# Mutating a nanobody against a Xanthomonadaceae monooxygenase

The target was an antibiotic biosynthesis monooxygenase from Xanthomonadaceae.

Target sequence: MYGLIGSFKAAAEQREALLAILLENVSGMPGCLAYVVAEDPDDPDGIWITEVWDSADSHKASLAIPTVKDAIARAMPLIAGFGQRTETRPVGGLGLQAGA

Starting nanobody, numbered sequentially: QVQLQESGGGLVQPGGSLRLSCAASGFTSDVLYMSWVRQAPGEGREWVSSIDPDDSTIFYAKSVKGRFTIARDNVKNTLYLLMDSLKSDDTAVYYCAKLTEYGNWLSLSWGQGTQVTVSS

Computed backbone of the complex, before any changes:
Amino acid sequence: MYGLIGSFKAAAEQREALLAILLENVSGMPGCLAYVVAEDPDDPDGIWITEVWDSADSHKASLAIPTVKDAIARAMPLIAGFGQRTETRPVGGLGLQAGA
Amino acid sequence: QVQLQESGGGLVQPGGSLRLSCAASGFTSDVLYMSWVRQAPGEGREWVSSIDPDDSTIFYAKSVKGRFTIARDNVKNTLYLLMDSLKSDDTAVYYCAKLTEYGNWLSLSWGQGTQVTVSS
Repeated sequence: MYGLIGSFKAAAEQREALLAILLENVSGMPGCLAYVVAEDPDDPDGIWITEVWDSADSHKASLAIPTVKDAIARAMPLIAGFGQRTETRPVGGLGLQAGA
Repeated sequence: QVQLQESGGGLVQPGGSLRLSCAASGFTSDVLYMSWVRQAPGEGREWVSSIDPDDSTIFYAKSVKGRFTIARDNVKNTLYLLMDSLKSDDTAVYYCAKLTEYGNWLSLSWGQGTQVTVSS
């Protein structure tokens, strides 16, 4: 399994709009086992995304999906900056697809 | 650091046309998107149009669809925005933007902007 934990900061007063875009395509991503979008409780503009994929290749392929591309393009003006992005090697957990 | 330079803005009458250019100095093959974004005084940034340079997929905001055309010249590494049927609501600073991926890092680069004023 391939894991990503990343943070970024919305432009001032744009977090709600950015969250809506990020949540548009949460289903139908082949190989995605978990996709959790969260507000940062300590930063009113902060967003965290926690992802688990069956492989790094599945994550890379998701960036080519037309609906994902459209969402990224529309999100760009709402992003003030990118924070940390950490790769992990998930070993299991609740809510993940069994038999991965 | 400035990696993008916009030009072609100016004063135009309603119904007029302009072509904006964005020179992409420091352009790399890791570009995910090239975009135009505008900002009117006292307002937030508004997405206008994007192109994926790999497969030339193009997207437009509803407010400009049918009036604006995004184009890319790969020989000159230049992004264009052809604006027709301009309205007073199109008055803004227009920025080009570049989203790149370096390994596990994402980077969003902005130009300095070019002013478009539609007098009415």

All structures and binding outcomes here were computed rather than measured.

## 1. W105→F

The binder's W105, in CDR3, only grazed the target's G83 and R85. With W105→F introduced, predicted binding held steady. The smaller ring made no lasting contact, so probably little was at stake. The starting design remained the current lead.

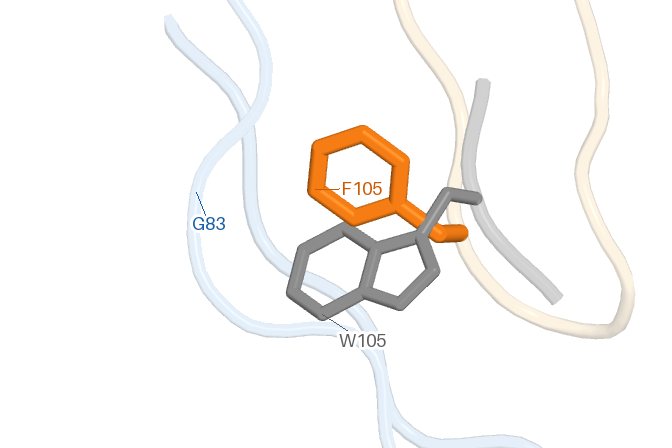
W105→F near the target's G83, with the old side chain gray, the new one orange and target residues blue. The close-ups each come from a single predicted structure, whose polar contacts are dashed; the text goes by what most predictions agree on, which may be fewer bonds.

## 2. E101→L

In CDR3, E101 formed a salt bridge with the target's R85. Per the model, E101→L probably did not alter affinity, and it was not kept. Leucine rested against the target's K60 and L63, while the binder's N104 and W105 gained contacts and its L99 lost one. These gains may have offset the lost bridge.

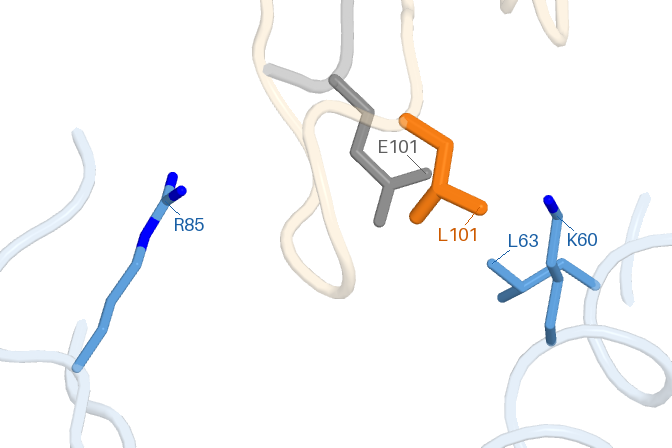
E101→L with the target's K60, L63 and R85.

## 3. E101→G + L108→K

This variant replaced two CDR3 residues: E101, paired with the target's R85, and L108, which lay against the target's F82. Predicted affinity fell, and the pair was dropped. No reliable bound arrangement emerged. Glycine may have loosened the loop, or lysine suited a hydrophobic contact poorly, but their effects could not be separated.

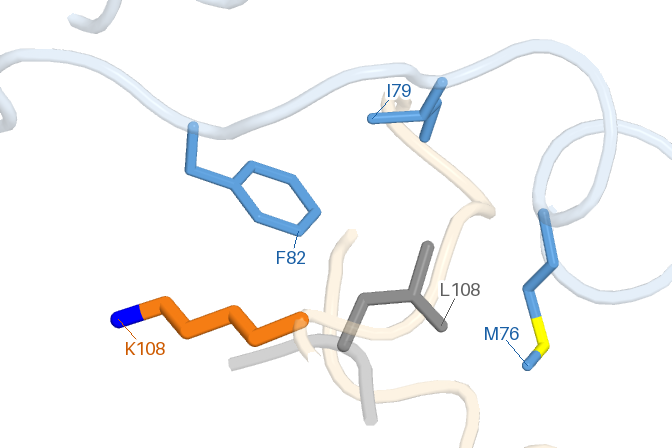
L108→K, laid onto the earlier design's pose, with the target's M76, I79 and F82.

## 4. S50→Y

The binder's S50, in CDR2, brushed the target's A73. Introducing S50→Y gave looser predicted binding, so serine stayed. The model could not place this variant with confidence, perhaps because a bulky ring did not fit so near the target's helix.

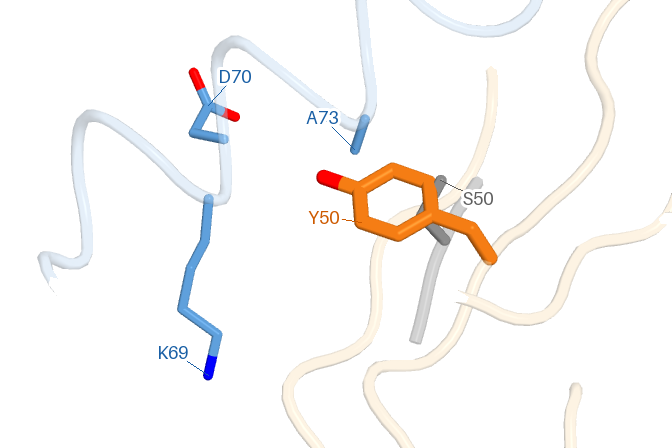
S50→Y with the target's K69, D70 and A73.

## 5. Y33→L + N104→P

In CDR1, Y33 touched the target's K69, I72 and M76 and hydrogen-bonded to the K69 backbone. In CDR3, N104 made a backbone hydrogen bond to the target's R85. Per the model, Y33→L + N104→P probably boosted affinity greatly, and this variant became the current lead.

L33 settled against the target's I72, A73 and M76, a nonpolar helical patch that plausibly suited leucine better than a larger ring with a polar tip. P104 kept the backbone bond and may have stiffened its loop. This variant alone could not divide the credit.

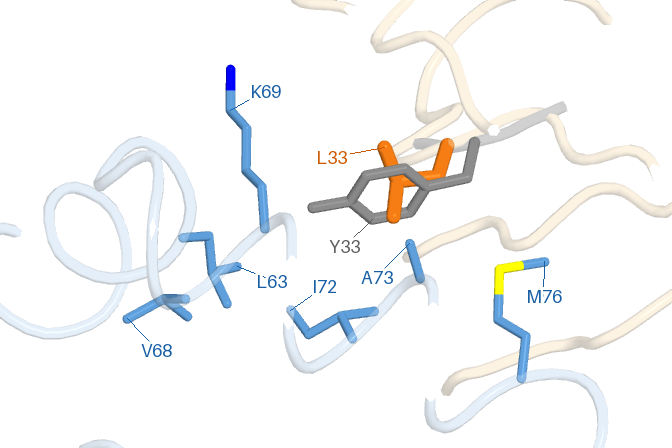
Y33→L with the target's L63, V68, K69, I72, A73 and M76.

## 6. S107→E

In CDR3, S107 made only glancing contact with the target's F82. The binder was modified through S107→E, and its predicted affinity rose, making this the current lead.

E107 merely skimmed the target's R85, although their opposite charges may have helped. Elsewhere, the binder's L32 reached the target's K69, and its P104 and W105 reached the target's L4. The binder's D55 lost its salt bridge to K69, and its L99 and L106 left F82. The benefit may therefore have been indirect.

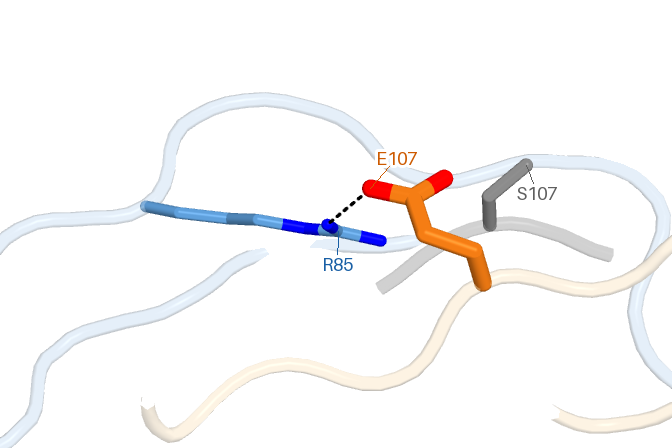
S107→E with the target's R85.

## 7. S35→D + F59→E

S35 in CDR1 touched the target's M76, and F59 in CDR2 lay against the target's K69 and D70. With S35→D + F59→E introduced, predicted binding was far looser, and neither was kept. No dependable complex emerged. Burying a charge beside M76 or placing one near the acidic D70 could each have been costly.

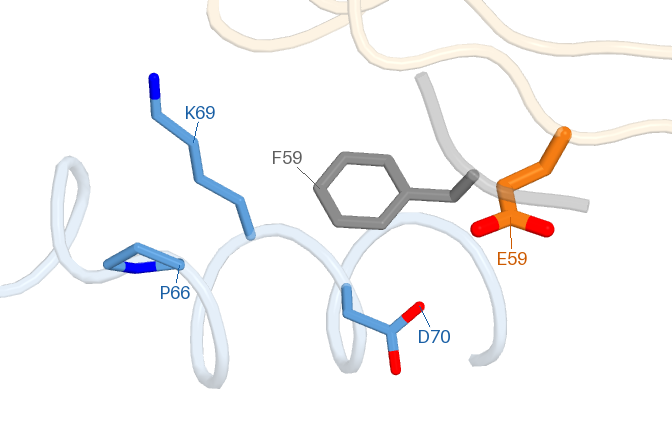
F59→E with the target's P66, K69 and D70.

## 8. W105→F

The binder's W105 now lay against the target's L4, R85 and T86. Per the model, W105→F probably left affinity unchanged, and tryptophan stayed. Phenylalanine met the same residues, suggesting that either aromatic ring could cover these strands.

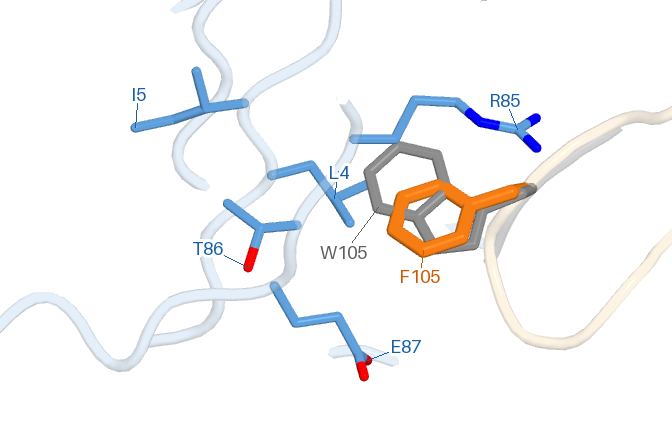
W105→F with the target's L4, I5, R85, T86 and E87.

## 9. I58→T

I58, in CDR2, had no persistent contact with the target. Through I58→T, the binder's predicted affinity fell, and the mutation was discarded. Threonine made no lasting contact either, while the binder's L106 regained the target's F82. The contacts did not explain the loss.

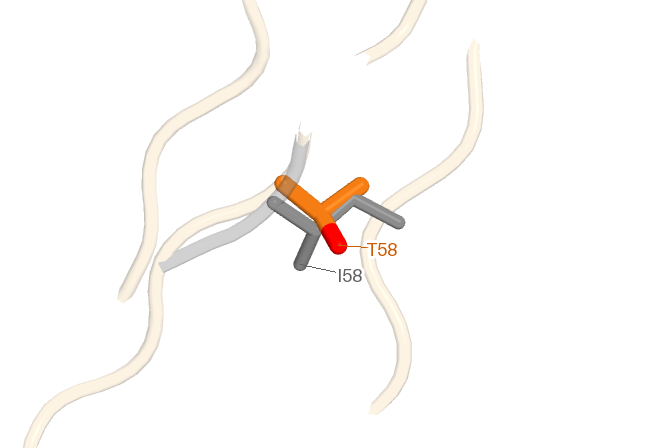
I58→T, with no target residue close enough to draw.

## 10. S35→I

The binder's S35 sat against the target's M76. Introducing S35→I gave much looser predicted binding, so serine stayed. Isoleucine met the target's A73 instead. Despite some new contacts elsewhere, the binder's L33 lost the target's I72 and M76, and framework W47 lost the target's P77. The added bulk probably shifted the binder on the helix.

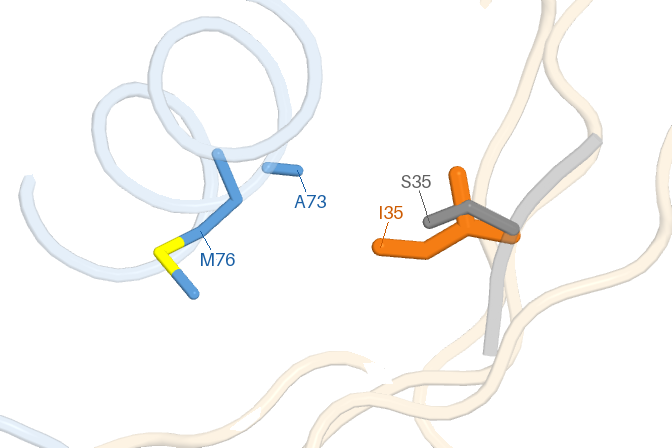
S35→I with the target's A73 and M76.

## 11. S35→F

This variant put an aromatic ring in place of the same serine beside the target's M76. Per the model, S35→F probably lowered affinity sharply, and it was dropped. F35 touched M76, but the binder's L33 lost that contact and its L32 lost the target's K69. Crowding again seemed likely.

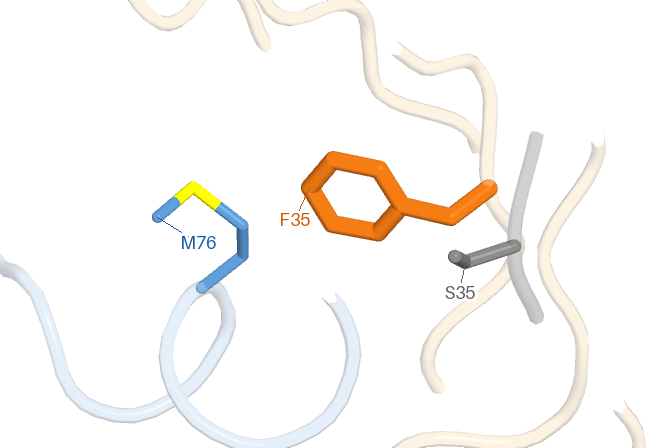
S35→F with the target's M76.

## 12. T100→D

In CDR3, T100 had no stable partner on the target. The binder was modified through T100→D, and its predicted affinity held steady, leaving the current lead unchanged. Aspartate found no partner either, which may be why its charge was tolerated.

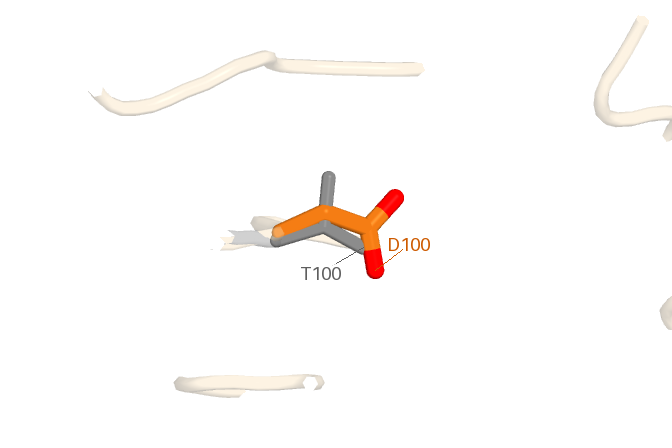
T100→D, with no target residue close enough to draw.

## 13. L33→Y

The binder's L33 contacted the target's I72, A73 and M76. With the original residue restored by L33→Y, predicted binding was far looser, so leucine stayed. Tyrosine met the target's K69 and I72 but missed A73 and M76, and the binder's L32 lost K69. Because P104 remained, this variant isolated position 33 and suggested that leucine's fit mattered in its own right.

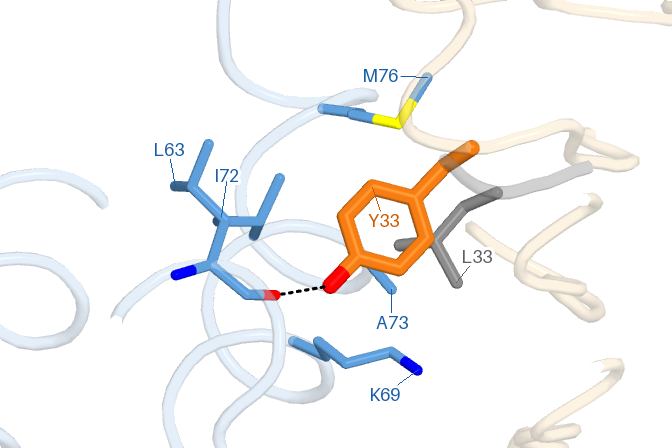
L33→Y with the target's L63, K69, I72, A73 and M76.

## 14. E101→Q

In the current lead, E101 formed a salt bridge with the target's K60. Per the model, E101→Q probably lowered affinity, and it was not kept. Glutamine only grazed the target's L63, while the target's K69 regained the binder's D55 and lost its L32. Losing the charge pair probably hurt. Leucine had been tolerated here in the starting design, perhaps because it supplied packing in exchange.

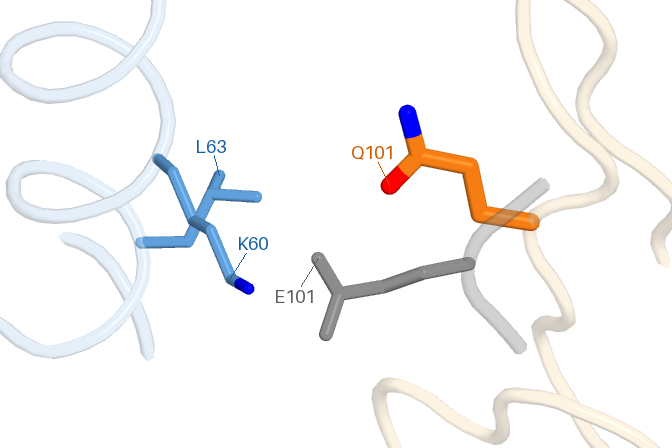
E101→Q with the target's K60 and L63.

## 15. S50→I

The binder's S50 still lightly touched the target's A73. Through S50→I, predicted affinity fell steeply, and serine was retained. Isoleucine pressed against A73 and the binder's L108 gained the target's F82, but L33 lost the target's M76. Together with the tyrosine result, this suggested little spare room at position 50.

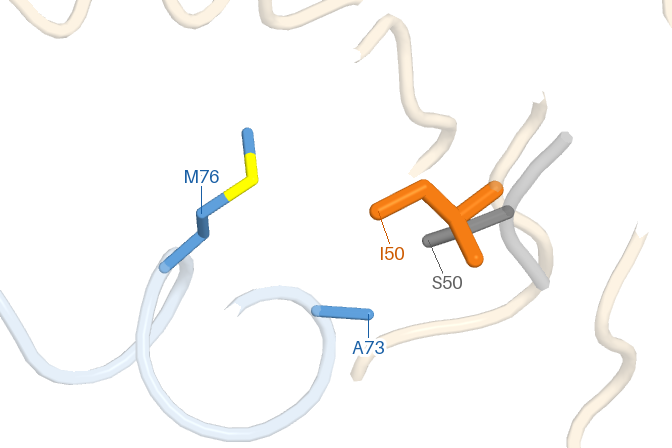
S50→I with the target's A73 and M76.

## 16. S35→D + L99→F

S35 in CDR1 and L99 in CDR3 both touched the target's M76. Introducing S35→D + L99→F gave looser predicted binding, and the pair was dropped. Both new residues still met M76, and F99 added the target's I72. The binder's L33, P104 and W105 gained contacts, but L33 lost M76. A buried charge or crowding could have been responsible, though neither mutation was tested alone.

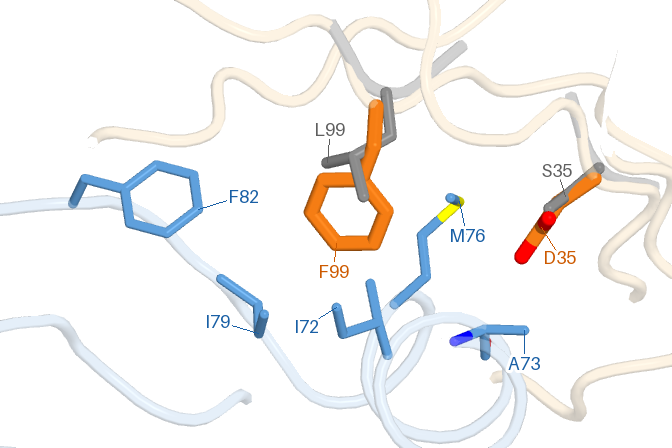
S35→D + L99→F with the target's I72, A73, M76, I79 and F82.

## The best design and what this target wants

The best design carried Y33→L + N104→P + S107→E and was predicted to bind far better than the start, with a confidently modelled interface.

Final sequence: QVQLQESGGGLVQPGGSLRLSCAASGFTSDVLLMSWVRQAPGEGREWVSSIDPDDSTIFYAKSVKGRFTIARDNVKNTLYLLMDSLKSDDTAVYYCAKLTEYGPWLELSWGQGTQVTVSS

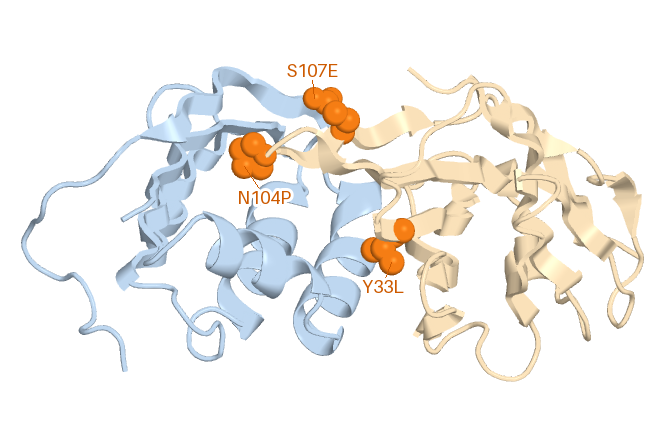
The final complex, with the target pale blue, the binder pale orange and side chains that differ from the start as orange spheres.

The predictions favored a close-fitting hydrophobic surface against the target's helical I72, A73, M76 and P77. The binder supplied it through L33, L99 and L108, supported by framework V37, W47 and W110. Leucine was strongly preferred to tyrosine at position 33, and small serines did best at 35 and 50.

Around that patch, the favored design paired acidic side chains with the target's lysines, D52 with K69 and E101 with K60, and placed E107 near the target's R85. The binder's L32 and F59 also lay against K69. Its P104 and an aromatic residue at 105 covered the target's strands around L4, while its L106 made a backbone hydrogen bond to R85.

The predictions argued against bulk at binder positions 35 and 50, glutamine at 101 and threonine at 58. Charges at 35, 59 and 108 were also suspect, though tried only in paired mutations. Several variants with weaker predicted binding separated the binder's L33 from the target's M76, so that contact appeared worth protecting.